Target, phosphocarrier protein from Eggerthellaceae: MFSEKVTLVNPQGFHMRPASLIVAEVGKHDATVTIVRDGNEIPGNSLMAMMAAGIKCGEEIEIRAEGPEEEAAGRAIVDFIASGMGD

Starting minibinder: RSLAERIRAAHDGGEDENKLIAMLLEFVEEVRVLADRSRDPDLKSEFKILENAAKDIRPSLYSSPEKFYDVFRQLFDELVELAADLAADIAHQ

Structure prediction before any mutation:
Amino acid sequence: MFSEKVTLVNPQGFHMRPASLIVAEVGKHDATVTIVRDGNEIPGNSLMAMMAAGIKCGEEIEIRAEGPEEEAAGRAIVDFIASGMGD
Amino acid sequence: RSLAERIRAAHDGGEDENKLIAMLLEFVEEVRVLADRSRDPDLKSEFKILENAAKDIRPSLYSSPEKFYDVFRQLFDELVELAADLAADIAHQ
Repeated sequence: MFSEKVTLVNPQGFHMRPASLIVAEVGKHDATVTIVRDGNEIPGNSLMAMMAAGIKCGEEIEIRAEGPEEEAAGRAIVDFIASGMGD
Repeated sequence: RSLAERIRAAHDGGEDENKLIAMLLEFVEEVRVLADRSRDPDLKSEFKILENAAKDIRPSLYSSPEKFYDVFRQLFDELVELAADLAADIAHQ
């Protein structure tokens, strides 16, 4: 299982565009991705769950990935978030 | 006036949340027609993601009406952009 913590650095946090890009990236991999915030699990394939969570700039979250491509999936999502999610 | 223009006006005018969702689902069907014609797998995948979001959005997911209208508008704007991208892809096939 891949597991790594990452802090959001973009001012808007999880807004629709980067959330949809995360869902798209998750779908490219044979792995189940979970976002963990304060012990709450958010499915990495659910755009509306991400938007409802409303994770903001400066929050630290954990990215978990499990499956045959867990390392590639987890690395891609963590790096995308750490880079500022294209903002 | 197009459905997209009617949705934008209804949203900006504070239309009932459930009526806005119903209008959005109607717009999703217009975008589906384009997605079915596209040969671009990334655009078709994006449609599926936004379609699922449109089916899942509910006023009860948000702590305030203002948050619902904000998220609704973000989703609607993404669907409008996708429709334009799909139309452009189809024109170049």

All structures and binding effects described here were computed, not measured.

## Round 1: Gln74Arg

Gln74, in helix 4 of the binder, lay against the target's Met16 and formed a hydrogen bond to its backbone. Predicted affinity following Gln74Arg turned out far lower, and the starting design remained the parent sequence.

The variant could not be placed on the target with confidence. Arginine is longer than glutamine and positively charged, so it may have been unable to reproduce the neutral amide's hydrogen bond in the same space.

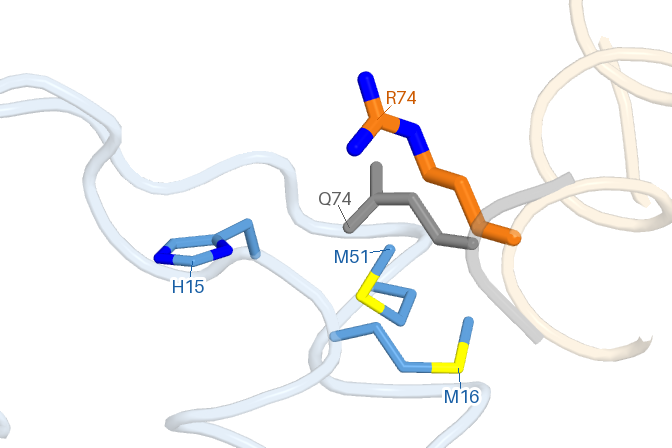
Gln74Arg, with the old side chain in gray, the new one in orange and target residues His15, Met16 and Met51 in blue. In every panel, a dashed line is a polar contact in that particular model; some don't hold up in repeat predictions, and the text doesn't count them.

## Round 2: Ile49Trp

Ile49, in binder helix 3, rested against the target's Val23 and Ala24. The Ile49Trp variant's modelled engagement with the target faded sharply, and the mutation was dropped.

No reliable bound structure emerged. Valine and alanine on a helix have little freedom to move aside, so a surface that suited isoleucine probably could not accommodate the much larger indole ring.

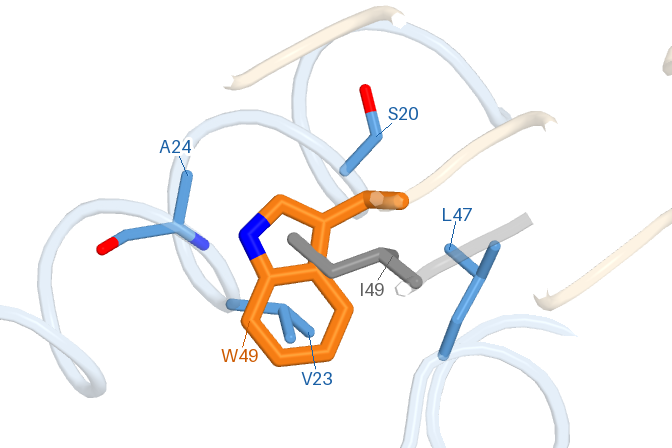
Ile49Trp with target residues Ser20, Val23, Ala24 and Leu47.

## Round 3: Ala53Leu

Ala53Leu enlarged a helix 3 residue whose methyl group touched the target's Leu47 and Met48. The model suggested that this left affinity far lower than before, so alanine stayed.

How the variant would sit on the target was uncertain. Leucine matches these hydrophobic neighbours chemically, which points to size as the likely problem: its extra carbons may have held the two helices apart.

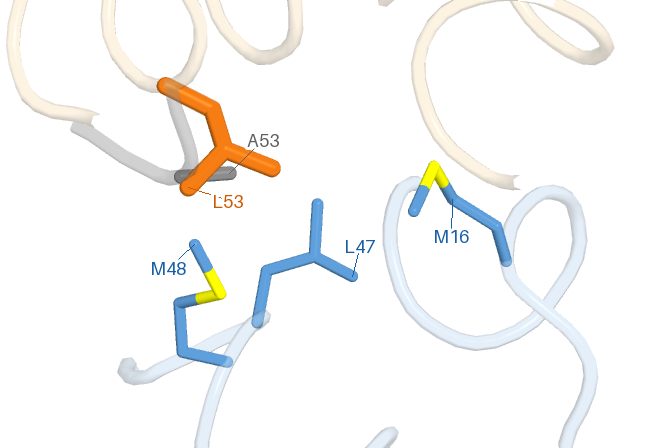
Ala53Leu with target residues Met16, Leu47 and Met48.

## Round 4: Leu61Asp

Leu61, in a binder loop, only grazed the target's Ala52. The Leu61Asp variant was predicted to gain a great deal of affinity, and it became the parent sequence.

Asp61 made similarly faint contact with Ala52, so the contacts did not explain the gain. One possibility is that a small, charged residue suited this loop at the edge of the interface better than a hydrophobic one.

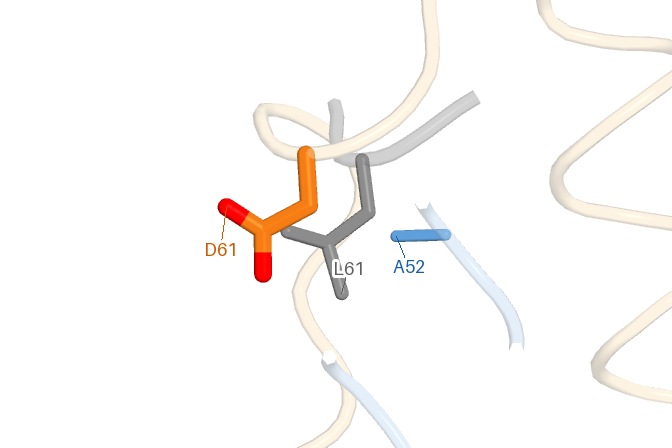
Leu61Asp with target residue Ala52.

## Round 5: Gln74Ser

Gln74Ser shortened the binder side chain that both touched the target's Met16 and hydrogen-bonded to its backbone. Computed affinity following the mutation turned out much lower than that of the parent sequence, which kept glutamine.

Ser74 still touched Met16, but the hydrogen bond was gone. Serine's hydroxyl can form such bonds, but here it probably could not reach the target backbone.

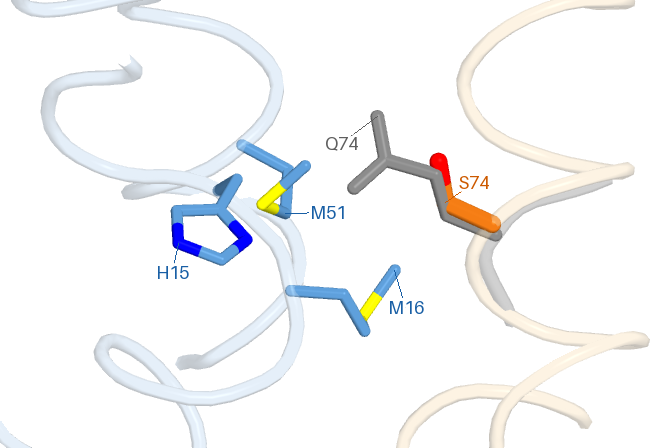
Gln74Ser with target residues His15, Met16 and Met51.

## Round 6: Tyr62Phe

Tyr62, in the binder loop beside Asp61, leaned on the target's Ala52. The Tyr62Phe variant's engagement with the target was predicted to intensify, and the mutation joined Leu61Asp in the parent sequence.

Phe62 kept the same contact, leaving the cause unclear. Removing the hydroxyl while preserving the ring may have made a better match to the nonpolar surface around Ala52.

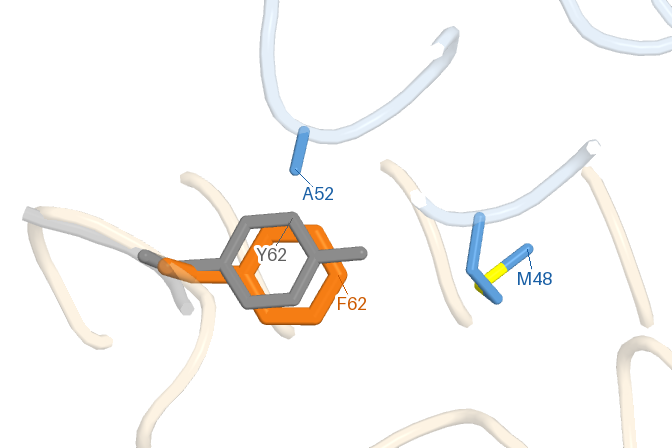
Tyr62Phe with target residues Met48 and Ala52.

## Round 7: Gln74Leu

Gln74Leu put a hydrophobic side chain of similar size in place of the amide bonded to the target's Met16 backbone. The model suggested that this left affinity far below that of the parent sequence, and it was not kept.

The prediction gave no dependable binding arrangement. Leucine's side chain cannot form hydrogen bonds. Together with the arginine and serine results, this suggested that the position needed a polar group with glutamine's particular reach and geometry.

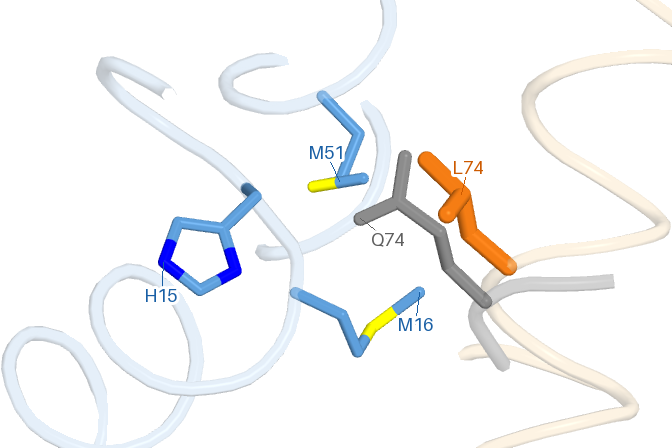
Gln74Leu with target residues His15, Met16 and Met51.

## Round 8: Ile57Tyr

Ile57, in the binder loop after helix 3, sat against the target's Met48. The Ile57Tyr variant was expected to keep roughly the affinity of the parent sequence, which stayed unchanged.

Tyr57 also lay against Met48. Methionine is flexible and pairs well with both aliphatic and aromatic groups, which may explain why the ring was tolerated without offering an advantage.

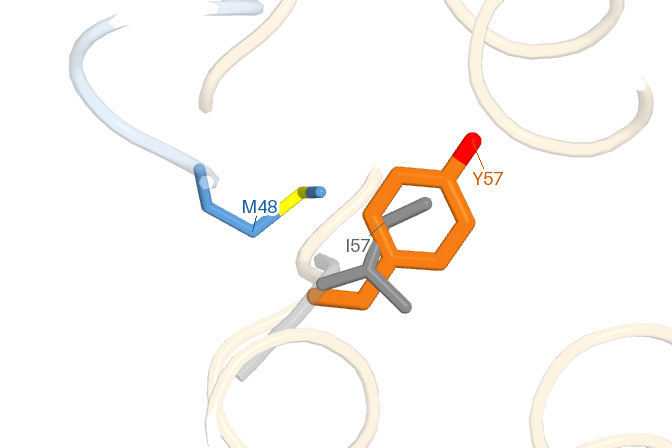
Ile57Tyr with target residue Met48.

## Round 9: Glu78Asp

Glu78, in binder helix 4, lay along the target's Met16 and Arg17 and formed a salt bridge with the arginine. Predicted affinity following Glu78Asp turned out far lower, and glutamate was retained.

The variant had no well-defined position on the target. Aspartate keeps the negative charge but is one methylene shorter, so the loss probably reflected reduced reach and less nonpolar surface for packing.

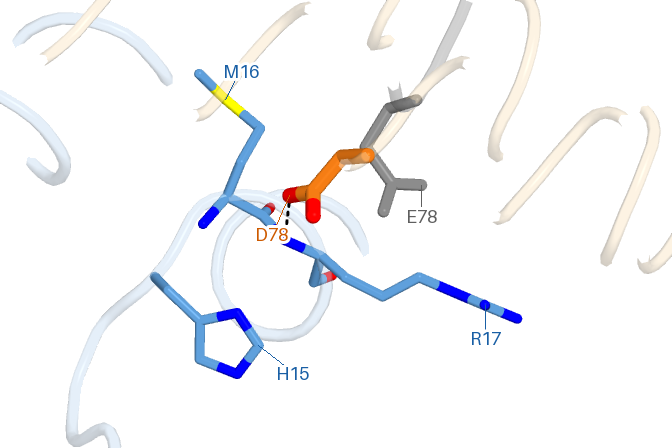
Glu78Asp with target residues His15, Met16 and Arg17.

## Round 10: Glu78Lys

Glu78Lys reversed the charge of the same binder residue, which touched the target's Met16 and paired with its Arg17. The variant's modelled engagement with the target fell steeply, and the mutation was discarded.

Lys78 still reached Met16 but lost both the packing and the salt bridge with Arg17. Lysine had enough length, so repulsion between the positive charges was a likely cause.

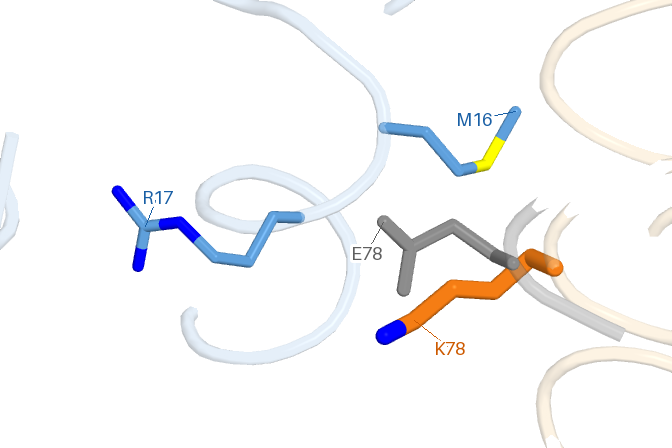
Glu78Lys with target residues Met16 and Arg17.

## Round 11: Ala53Val

Ala53Val added two methyl groups to the binder residue facing the target's Leu47 and Met48. According to the model, this left affinity much lower than before, and the parent sequence stood.

As with leucine, the complex could not be modelled confidently. Even this smaller increase in bulk appeared to crowd the site, and valine's branching near the backbone is also less favorable in a helix.

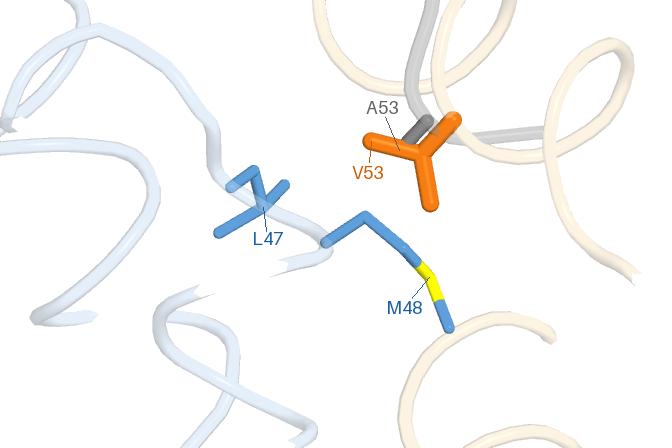
Ala53Val with target residues Leu47 and Met48.

## Round 12: Leu75Asp

Leu75, in binder helix 4, made hydrophobic contact with the target's Met16. The Leu75Asp variant was predicted to lose much of its affinity and was not carried forward.

No trustworthy bound arrangement was found. The mutation probably removed nonpolar packing and placed a charge where water could not easily solvate it. The same substitution had been favored at binder position 61, but that leucine had hardly met the target.

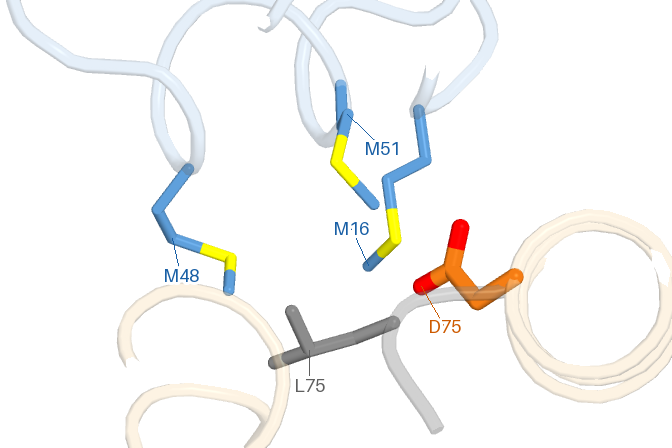
Leu75Asp with target residues Met16, Met48 and Met51.

## Round 13: Glu46Phe

Glu46, in binder helix 3, formed a salt bridge with the target's Arg17. Computed affinity following Glu46Phe turned out far lower, so glutamate stayed.

Phe46 lay against the target's Met16, Arg17 and Ser20, and the binder shifted. Binder residues Leu50, Ala53 and Phe62 gained contact with target residues Met16, Val23 and Met48, respectively. Meanwhile, the target's Val23 lost contact with binder Ile49, and its Met48 with binder Ala53 and Asp56. The new packing apparently could not compensate for losing the salt bridge and the original seating of helix 3.

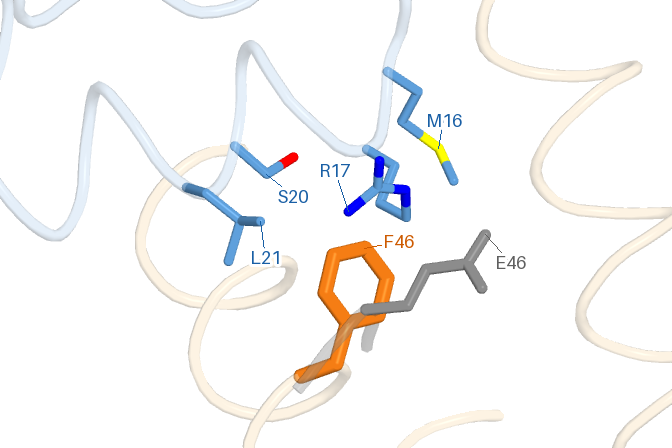
Glu46Phe, with the old binder laid onto the new pose, beside target residues Met16, Arg17, Ser20 and Leu21.

## Round 14: Val71Met

Val71, in binder helix 4, nestled against the target's Met48 and Met51. The Val71Met variant's engagement with the target was predicted to weaken greatly, and valine was kept.

The model could not settle on a bound structure. Although methionine is also hydrophobic, its longer side chain may have overfilled a space that fitted compact valine.

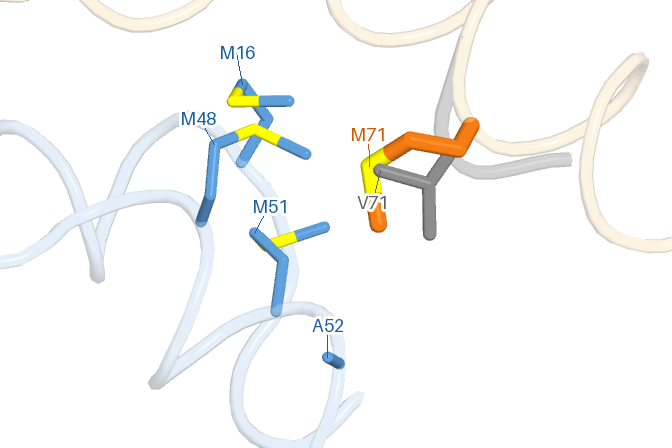
Val71Met with target residues Met16, Met48, Met51 and Ala52.

## Round 15: Ala53Gly

Ala53Gly removed the binder methyl group that contacted the target's Leu47 and Met48. The model suggested that this left affinity higher than before, and the mutation entered the parent sequence alongside Leu61Asp+Tyr62Phe.

Gly53 only brushed those residues. Glycine usually costs helix stability, but here it may have let the surrounding surfaces fit together more comfortably. Limited room would also account for the leucine and valine results.

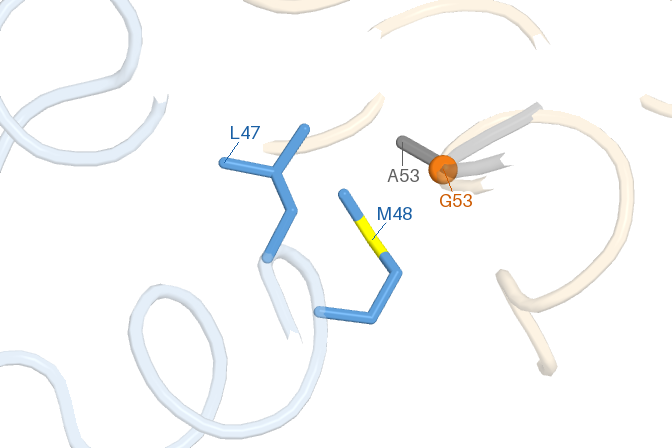
Ala53Gly with target residues Leu47 and Met48.

## Round 16: Glu78Met

In the updated parent sequence, binder Glu78 still lay against the target's Met16 and Arg17 but no longer formed a salt bridge. The Glu78Met variant was predicted to keep about the same affinity and was not adopted.

Met78 preserved the packing, while the target's Arg17 gained a salt bridge with binder Glu81 and lost the one with binder Glu46. Set beside aspartate and lysine, this suggested that position 78 needed length without positive charge, although those variants were tested before Ala53Gly and Glu81 may have compensated here.

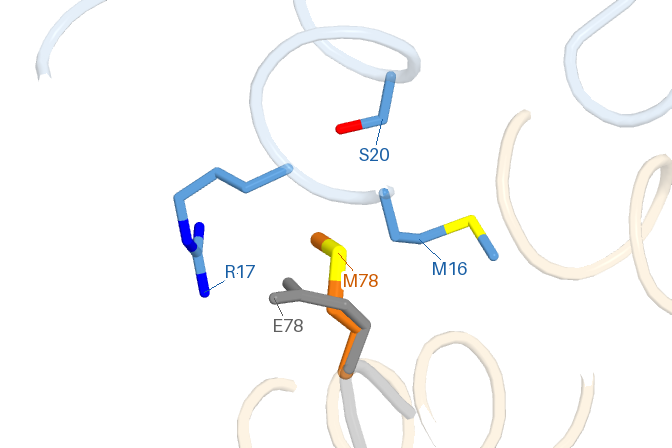
Glu78Met with target residues Met16, Arg17 and Ser20.

## The final design and what the predictions favored

The best design was Ala53Gly+Leu61Asp+Tyr62Phe. It had a confidently modelled interface and was predicted to bind far better than the starting design.

Final sequence: RSLAERIRAAHDGGEDENKLIAMLLEFVEEVRVLADRSRDPDLKSEFKILENGAKDIRPSDFSSPEKFYDVFRQLFDELVELAADLAADIAHQ

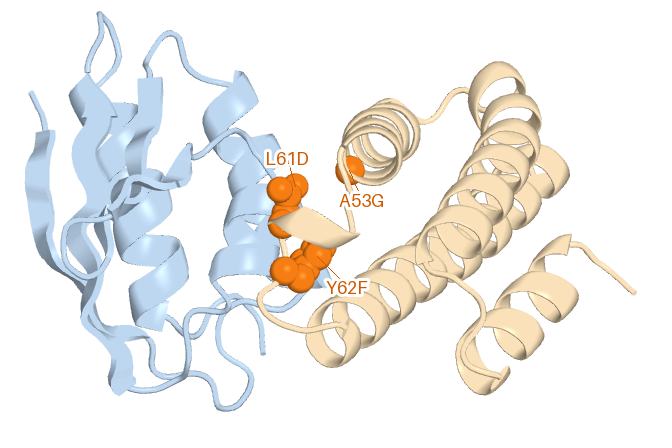
The final complex, with the target in pale blue, the binder in pale orange and the side chains that differ from the start as orange spheres.

The predictions favored a close hydrophobic fit to the target's helices. Binder Ile49 met target Ser20, Val23 and Ala24, binder Val71 met target Met48 and Met51, and binder Leu75 met target Met16. Binder Asp56 and Ile57 also covered Met48, with tyrosine tolerated at 57. Binder position 53 did best as glycine, and the loop near target Ala52 did best with aspartate at 61 and phenylalanine at 62.

Among the binder's polar residues, the predictions favored glutamine at 74 to bond with the target's Met16 backbone, and glutamate at 46 to pair with its Arg17. Binder position 78 suited a long acidic or neutral side chain lying along both of those residues. Binder Lys67 ended up near the like-charged target Lys56, but no mutation tested that pairing.

The binder changes to avoid, by these predictions, were added bulk at 49, 53 or 71, a negative charge at 75, replacement of Gln74, an aromatic ring at 46, and a short or positively charged side chain at 78.